# Fitting a minibinder to glycerol dehydrogenase

This site on a Lactobacillaceae glycerol dehydrogenase poses a mixed chemical problem. Oily side chains, which favor burial, lie beside histidines and charged groups, which need water or polar partners. A 72-residue minibinder has to accommodate both. Every structure and outcome here is computed, not measured.

Target sequence: MVDYNLLLSTPHNFFVAGIGDTLAKWYEMDGITRDKVDQLKAYGQLSRAAAKTIQKILFKDAEQALADLDAGRDTPAFEAVADTIIGLAGEVGGFGGIDGRAAGAHATHNGLSYLPETHAILHGSKVAYGILVQLAETGDDTEIRNLIPFYEKIGLPLNLEDLHVTDQVDEKIKQVAEFAAKPDETFILVDPTLTPAKVADAMTKVEQVTSEPAA

Starting binder: SEEEKERKREILNMAARFLLNYRSDEPDDFDPANDPEFQFEIKEFHKYLEKNKDKFGVEISIDELVEFLKSR

The two are predicted to dock like this:
Amino acid sequence: MVDYNLLLSTPHNFFVAGIGDTLAKWYEMDGITRDKVDQLKAYGQLSRAAAKTIQKILFKDAEQALADLDAGRDTPAFEAVADTIIGLAGEVGGFGGIDGRAAGAHATHNGLSYLPETHAILHGSKVAYGILVQLAETGDDTEIRNLIPFYEKIGLPLNLEDLHVTDQVDEKIKQVAEFAAKPDETFILVDPTLTPAKVADAMTKVEQVTSEPAA
Amino acid sequence: SEEEKERKREILNMAARFLLNYRSDEPDDFDPANDPEFQFEIKEFHKYLEKNKDKFGVEISIDELVEFLKSR
């Protein structure tokens, strides 16, 4: 049972990071499983459905939940988002096994975490940036554009400047991409042909897409 | 006091939910004591606890927070 009054004491930036990390449950699950949905066993199907439910709740309620958090209001929107972060995220991993654990968003986070300038950005916010990188790598540019207004409204990082990566950017993209594309990382679960160059190109594409005016 | 200890436990459990649950995808050998990103997050959460100690009714030291997280 969730104690919503205690959760209203969560710092704003930690709640934003929680939204970002939890949103990744859908995008990473989808990246791994979109081409094998018919092959998923029962628990895999449940896990994918739970991950999709996470996306729907966060898109619907996250902005209002943050406003309610900041106002100290225990509302249905706040409770739905809190339940999603605290409870539903774990169900994706519990039912999905390796398909529900991590992929390109977390692999990109892990590479970013070796850059000391990003340590002031919380874990889940870096994961949320990594969602965009995974989507770019798989050619899902339309979904990146759909996410931009959501990221702006709740305060998730859209680009490397938001992550405090402002000097030696090309070299740092290569460093992050080398790490994220390692065979023992999870990004390769989305694209078995993944290379460091593909991740670096994806990161460059994120910079391009997120700097474009809305169409 | 026993009331103070119980209140500290409630706040420490909240902190653990936001500091550890966000990292549920970490490897089994994840060592929070030696991860610079996690150490920064602990310090930032502790700053929040200090700024809001009147709201929480207790004061929690950085050492108390770190020790609680290690014991999980």

Each trial modifies the best design so far and is compared with it.

## The loop and the histidine patch

Trial 1 makes Y22G and P27G. The binder's Tyr22 packs on the target's Phe14, Gly18 and Ile85 and hydrogen-bonds to the Phe14 backbone; its Pro27 has no steady contact. Does this variant gain or lose affinity?

Result: It gains predicted affinity, and both changes stay. Gly22 only grazes the target's Asp21 and His123, and Gly27 has no lasting partner. A more flexible loop may let the binder settle better, though neither change is tested alone.

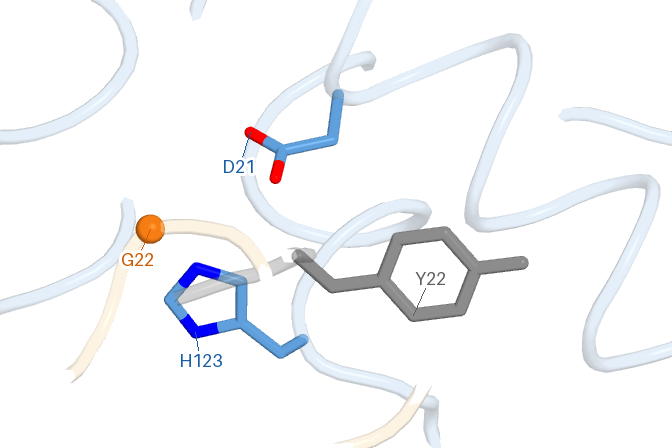
Y22G near the target's Asp21 and His123, with the old binder laid onto the new pose; in close-ups, old side chains are gray, new ones orange and target residues blue. The close-ups each come from a single predicted structure, whose polar contacts are dashed; only those that persist from model to model count as bonds in the text.

Trial 2 makes E41D. The binder's Glu41 packs on the target's Phe14 and Leu122 and hydrogen-bonds to the His123 backbone. Would you keep it or drop it?

Result: Drop it; predicted binding suffers. Asp41 retains the hydrogen bond and the Leu122 contact but leaves Phe14. Losing that packing may be the cost, since the charge is unchanged.

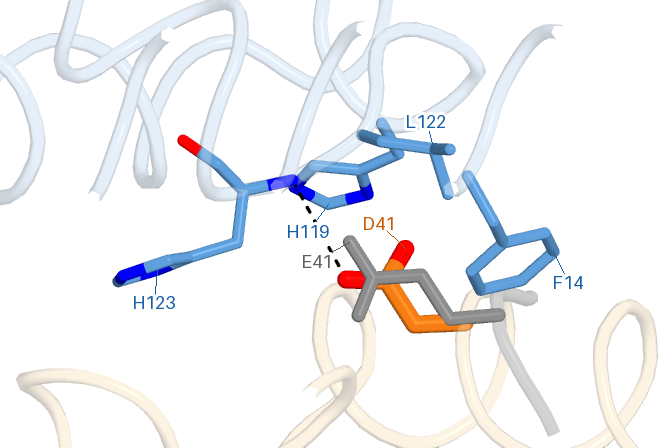
E41D with the target's Phe14, Leu122 and His123.

Trial 3 makes N21H, E37H and F40H. The binder's Asn21 brushes the target's Asp21, Thr22 and His123, while its Phe40 rests on His119 and Ala120. Its Glu37 hydrogen-bonds to the target's His109 and forms a salt bridge with Lys126. Would these changes disrupt binding?

Result: Yes, modelled binding weakens. All three histidines find hydrogen bonds, but position 37 gives up the target's His109 and the salt bridge. A mostly neutral histidine may be a poor substitute for an acid beside lysine.

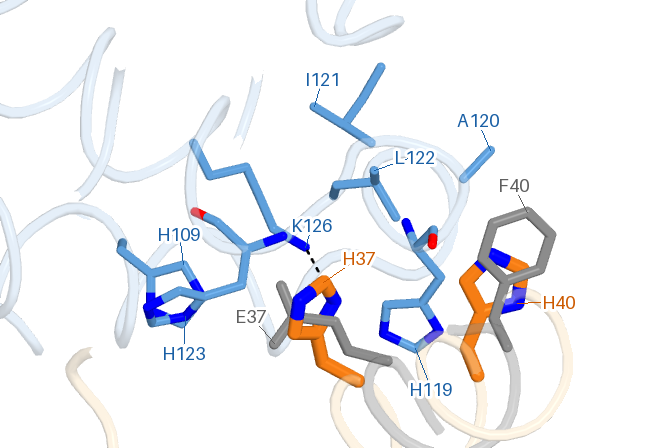
E37H and F40H with the target's His109, His119, His123 and Lys126.

## The hydrophobic face

Trial 4 makes F18I. The binder's Phe18 lies against the target's Leu7, Thr10, Phe15 and Ile86. Is this an improvement?

Result: Yes, a predicted improvement, and it is carried forward. Ile18 packs on the target's Thr10 and Phe14. A compact, branched side chain may sit more easily here, though the reduced contact does not itself explain the gain.

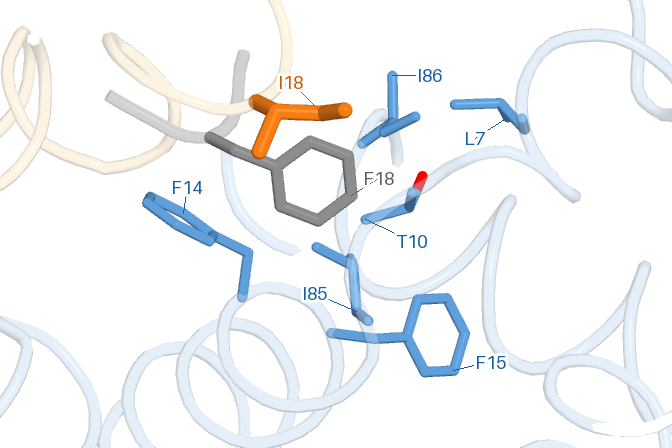
F18I among the target's Leu7, Thr10, Phe14, Phe15 and Ile86.

Trial 5 makes F45Y. The binder's Phe45, on its second helix, packs on the target's Pro11 and Phe14. Is the target now held more firmly?

Result: No, less firmly in the prediction, so Phe45 stays. Tyr45 has the same partners, and its hydroxyl gains no hydrogen bond to the target. Placing that polar group by an oily surface may carry a cost.

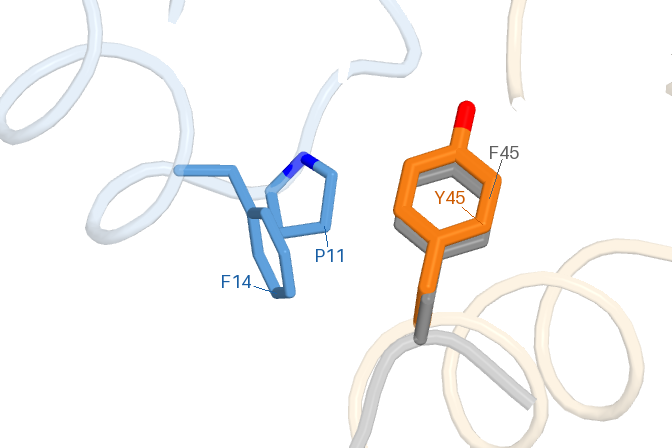
F45Y against the target's Pro11 and Phe14.

Trial 6 makes N13R, R17I and I18F on the binder's first helix. Asn13 has no steady partner, Arg17 skims the target's Val2 and Ile86, and Ile18 meets its Thr10 and Phe14. Does affinity rise or fall?

Result: Predicted affinity rises, and all three are kept. Arg13 stays clear of the target, Ile17 packs on its Ile86, and the restored Phe18 reaches its Thr10, Phe14, Phe15 and Ile85. Replacing a charge with a hydrocarbon beside this oily patch plausibly helps, and the best residue at 18 may depend on its neighbors.

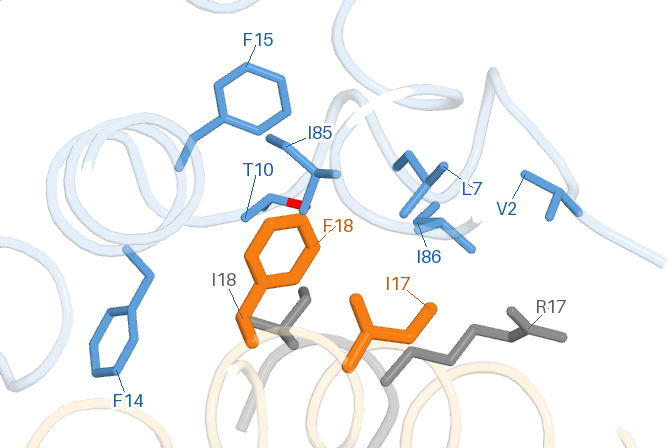
I18F and R17I with the target's Phe14, Phe15, Ile85 and Ile86.

## The first helix and its adjoining loop

Trial 7 makes E10V, I17Q and E26D. The binder's Glu10 grazes the target's Leu6, its Ile17 packs on Ile86, and its Glu26 skims Arg101, His109, Asn110 and His123. Keep or drop?

Result: Drop it; computed binding suffers badly. Val10 packs on the target's Leu6 and Gln17 still meets Ile86, but Asp26 loses touch. A polar amide on an oily patch and a shortened loop acid are both possible causes.

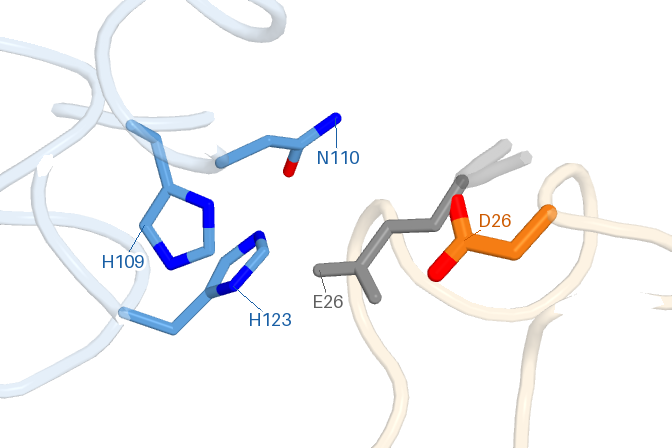
E26D near the target's His109, Asn110 and His123.

Trial 8 makes I11L, I17L and F45L. The binder's Ile11 barely reaches the target's Leu6, its Ile17 lies on Ile86, and its Phe45 covers Pro11 and Phe14. Would the leucines disrupt binding?

Result: Yes, severely in the prediction, so they are discarded. They keep much the same partners, but the binder's Met14, Phe18 and Leu19 lose contact with the target's Leu7, Ile85 and Phe14, respectively. Shape seems to matter as well as hydrophobicity.

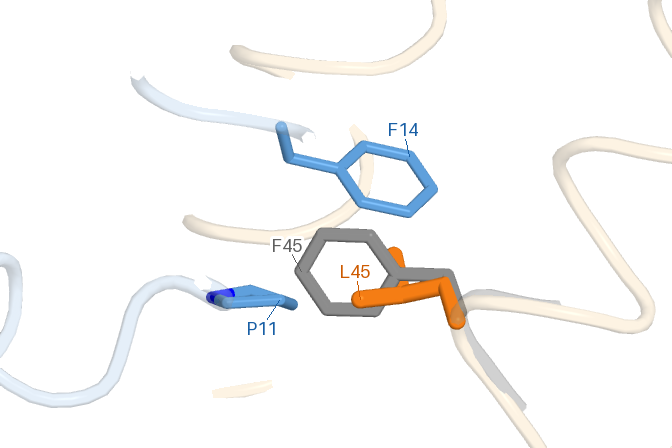
F45L against the target's Pro11 and Phe14.

Trial 9 makes L19I and R23F. The binder's Leu19 packs on the target's Phe14, and its Arg23 on His123. Does binding improve?

Result: No, this is a large predicted regression. Phe23 lies against the target's His109 and His123, but Ile19 hardly reaches Phe14. Branching nearer the backbone may spoil that packing, or the ring may suit its polar surroundings poorly.

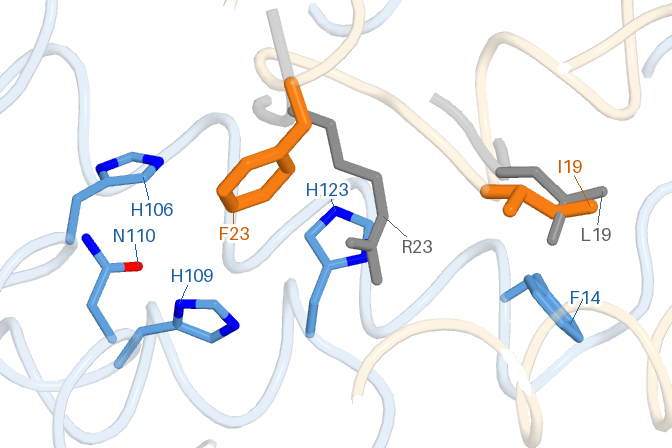
R23F and L19I with the target's Phe14, His109 and His123.

Trial 10 makes M14V, N21H and F45Y. The binder's Met14 packs on the target's Leu6 and Leu7, its Asn21 on Asp21, and its Phe45 on Pro11 and Phe14. Is the target bound more firmly?

Result: Yes, more firmly in the model, and all three are adopted. Val14 adds contact with the target's Thr10, and His21 hydrogen-bonds to its Asp21, Thr22 and the Ile85 backbone. Tyr45 keeps the same partners and hurt on its own earlier, so the other changes are likelier sources of the gain.

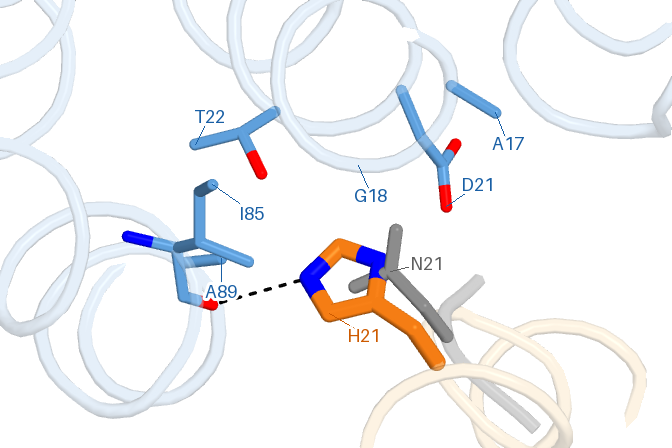
N21H with the target's Asp21, Thr22 and Ile85.

## The target's N-terminal end

Trial 11 makes V14A and I17V. The binder's Val14 touches the target's Leu6, Leu7 and Thr10, and its Ile17 touches Val2 and Ile86. Is affinity gained or lost?

Result: Predicted affinity is lost, and the pair is dropped. Ala14 lets go of the target's Thr10, while Val17 trades Val2 for Leu7. The smaller side chains probably fill the space less well.

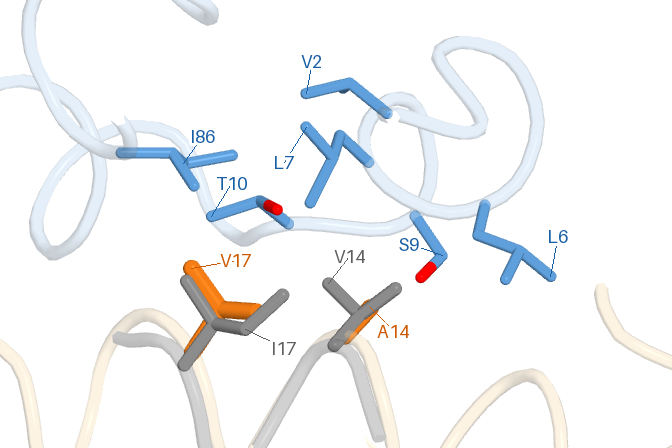
V14A and I17V with the target's Val2, Leu6, Leu7, Thr10 and Ile86.

Trial 12 makes V14Y, L19V and Y48H. The binder's Val14 sits on the target's Leu6, Leu7 and Thr10, and its Leu19 on Phe14. Its Tyr48 packs along the target's Ser9 to Pro11, hydrogen-bonding to the Ser9 backbone. Would you keep this variant?

Result: Drop it; modelled binding declines. Tyr14 reaches the target's Asp3 backbone, Val19 barely meets Phe14, and His48 keeps its hydrogen bond but leaves Thr10. The binder shifts, perhaps pushed by the bulky tyrosine, and its His21 loses hydrogen bonds.

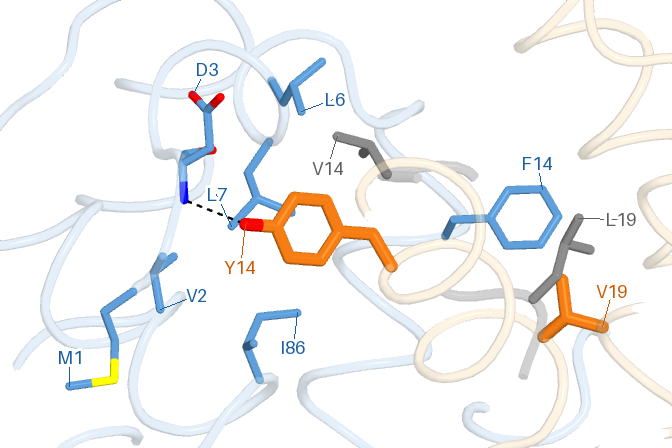
V14Y and L19V with the target's Asp3, Leu6, Leu7 and Phe14.

Trial 13 makes I11H, R23G and F40W. The binder's Ile11 grazes the target's Ser9, its Arg23 packs on His123, and its Phe40 on His119 and Ala120. Would this disrupt binding?

Result: Yes, predicted binding falls sharply. His11 engages the target's Val2, Asp3, Leu6 and Leu7, Trp40 adds Leu122, and Gly23 leaves His123. The binder moves and its Val14 slips off the target's Leu6 and Thr10, so the new contacts may come at the expense of better ones.

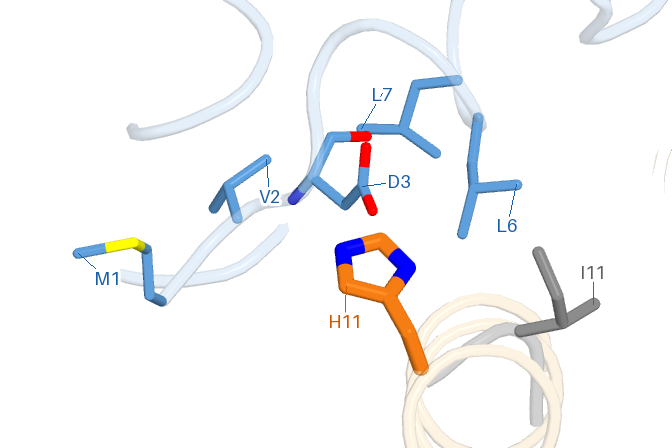
I11H with the target's Val2, Asp3, Leu6 and Leu7, the old binder laid onto the new pose.

## The second helix and the histidine patch

Trial 14 makes I17T, R23F and E41R. The binder's Ile17 packs on the target's Val2 and Ile86, its Arg23 on His123, and its Glu41 on Phe14 and Leu122, with a hydrogen bond to the His123 backbone. Is this an improvement?

Result: No, a large computed regression. Thr17 and Phe23 largely disengage, Arg41 lacks the hydrogen bond, and the binder's Glu37 loses the target's His109 and His123. Reversing a charge near the target's Lys126 may contribute.

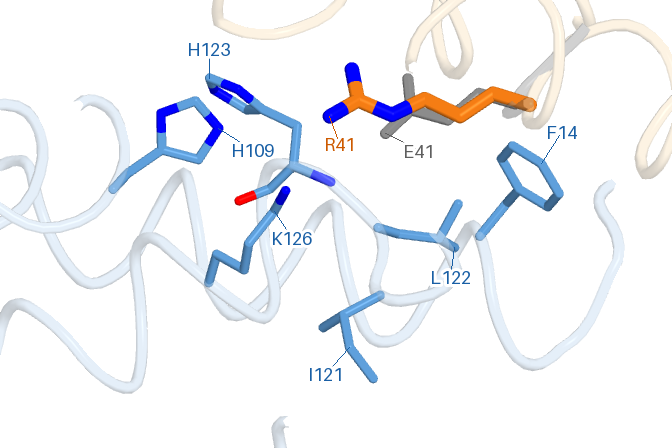
E41R with the target's Phe14, Leu122, His123 and Lys126.

Trial 15 makes E41S alone, replacing the binder glutamate that meets the target's Phe14, Leu122 and His123 backbone. Is the target held more firmly?

Result: No, about as firmly in the prediction, and Glu41 stays. Ser41 touches only the target's Phe14, so the acid and its hydrogen bond appear dispensable. Serine keeps the contact that aspartate lost, which may explain their different outcomes.

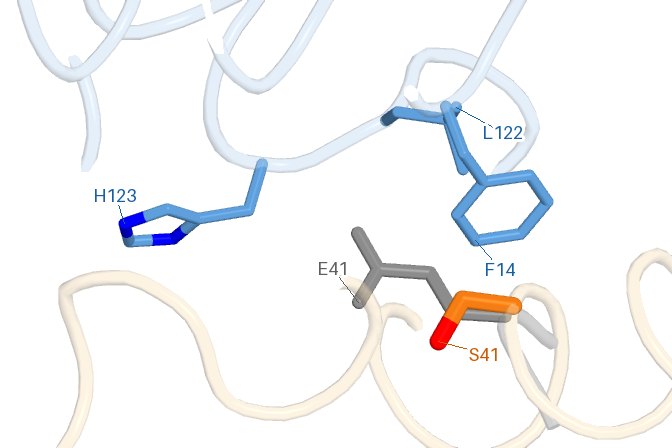
E41S with the target's Phe14, Leu122 and His123.

## What this target wants

The best design comes from trial 10 and carries N13R, M14V, R17I, N21H, Y22G, P27G and F45Y. It has a confidently modelled interface and is predicted to bind far better than the start.

Final binder: SEEEKERKREILRVAAIFLLHGRSDEGDDFDPANDPEFQFEIKEYHKYLEKNKDKFGVEISIDELVEFLKSR

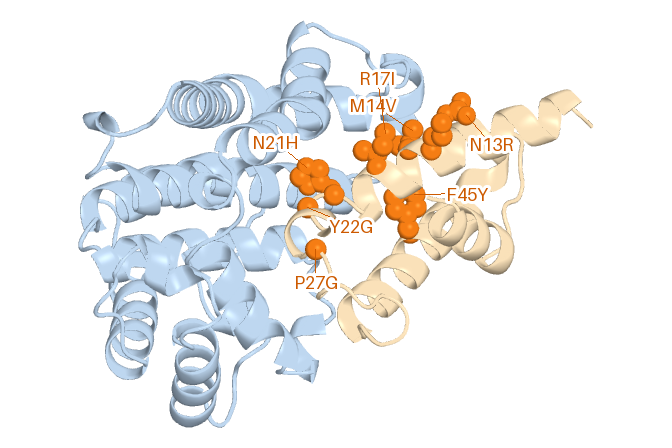
The final complex, with the target pale blue, the binder pale orange and side chains that differ from the start as orange spheres.

The predictions favor closely fitted hydrophobic side chains on the binder's first helix: Val14 on the target's Leu6, Leu7 and Thr10, Ile17 on its Val2 and Ile86, and Phe18 and Leu19 around its Phe14. Isoleucine can also serve at 18. In the loop, they favor a hydrogen-bonding His21, glycines at 22 and 27, and Arg23 against the target's His123.

On the second helix, they favor an acid at 37 facing the target's His109 and Lys126, rings at 40, 45 and 48, and glutamate or serine at 41. Tyrosine at 45 shows no advantage of its own over phenylalanine.

They disfavor aspartate at 41 and designs with polar or smaller residues at 17, alanine or tyrosine at 14, or replacements for Leu19 or Arg23. Most of these preferences come from grouped changes, so they apply more securely to the combinations than to any single residue.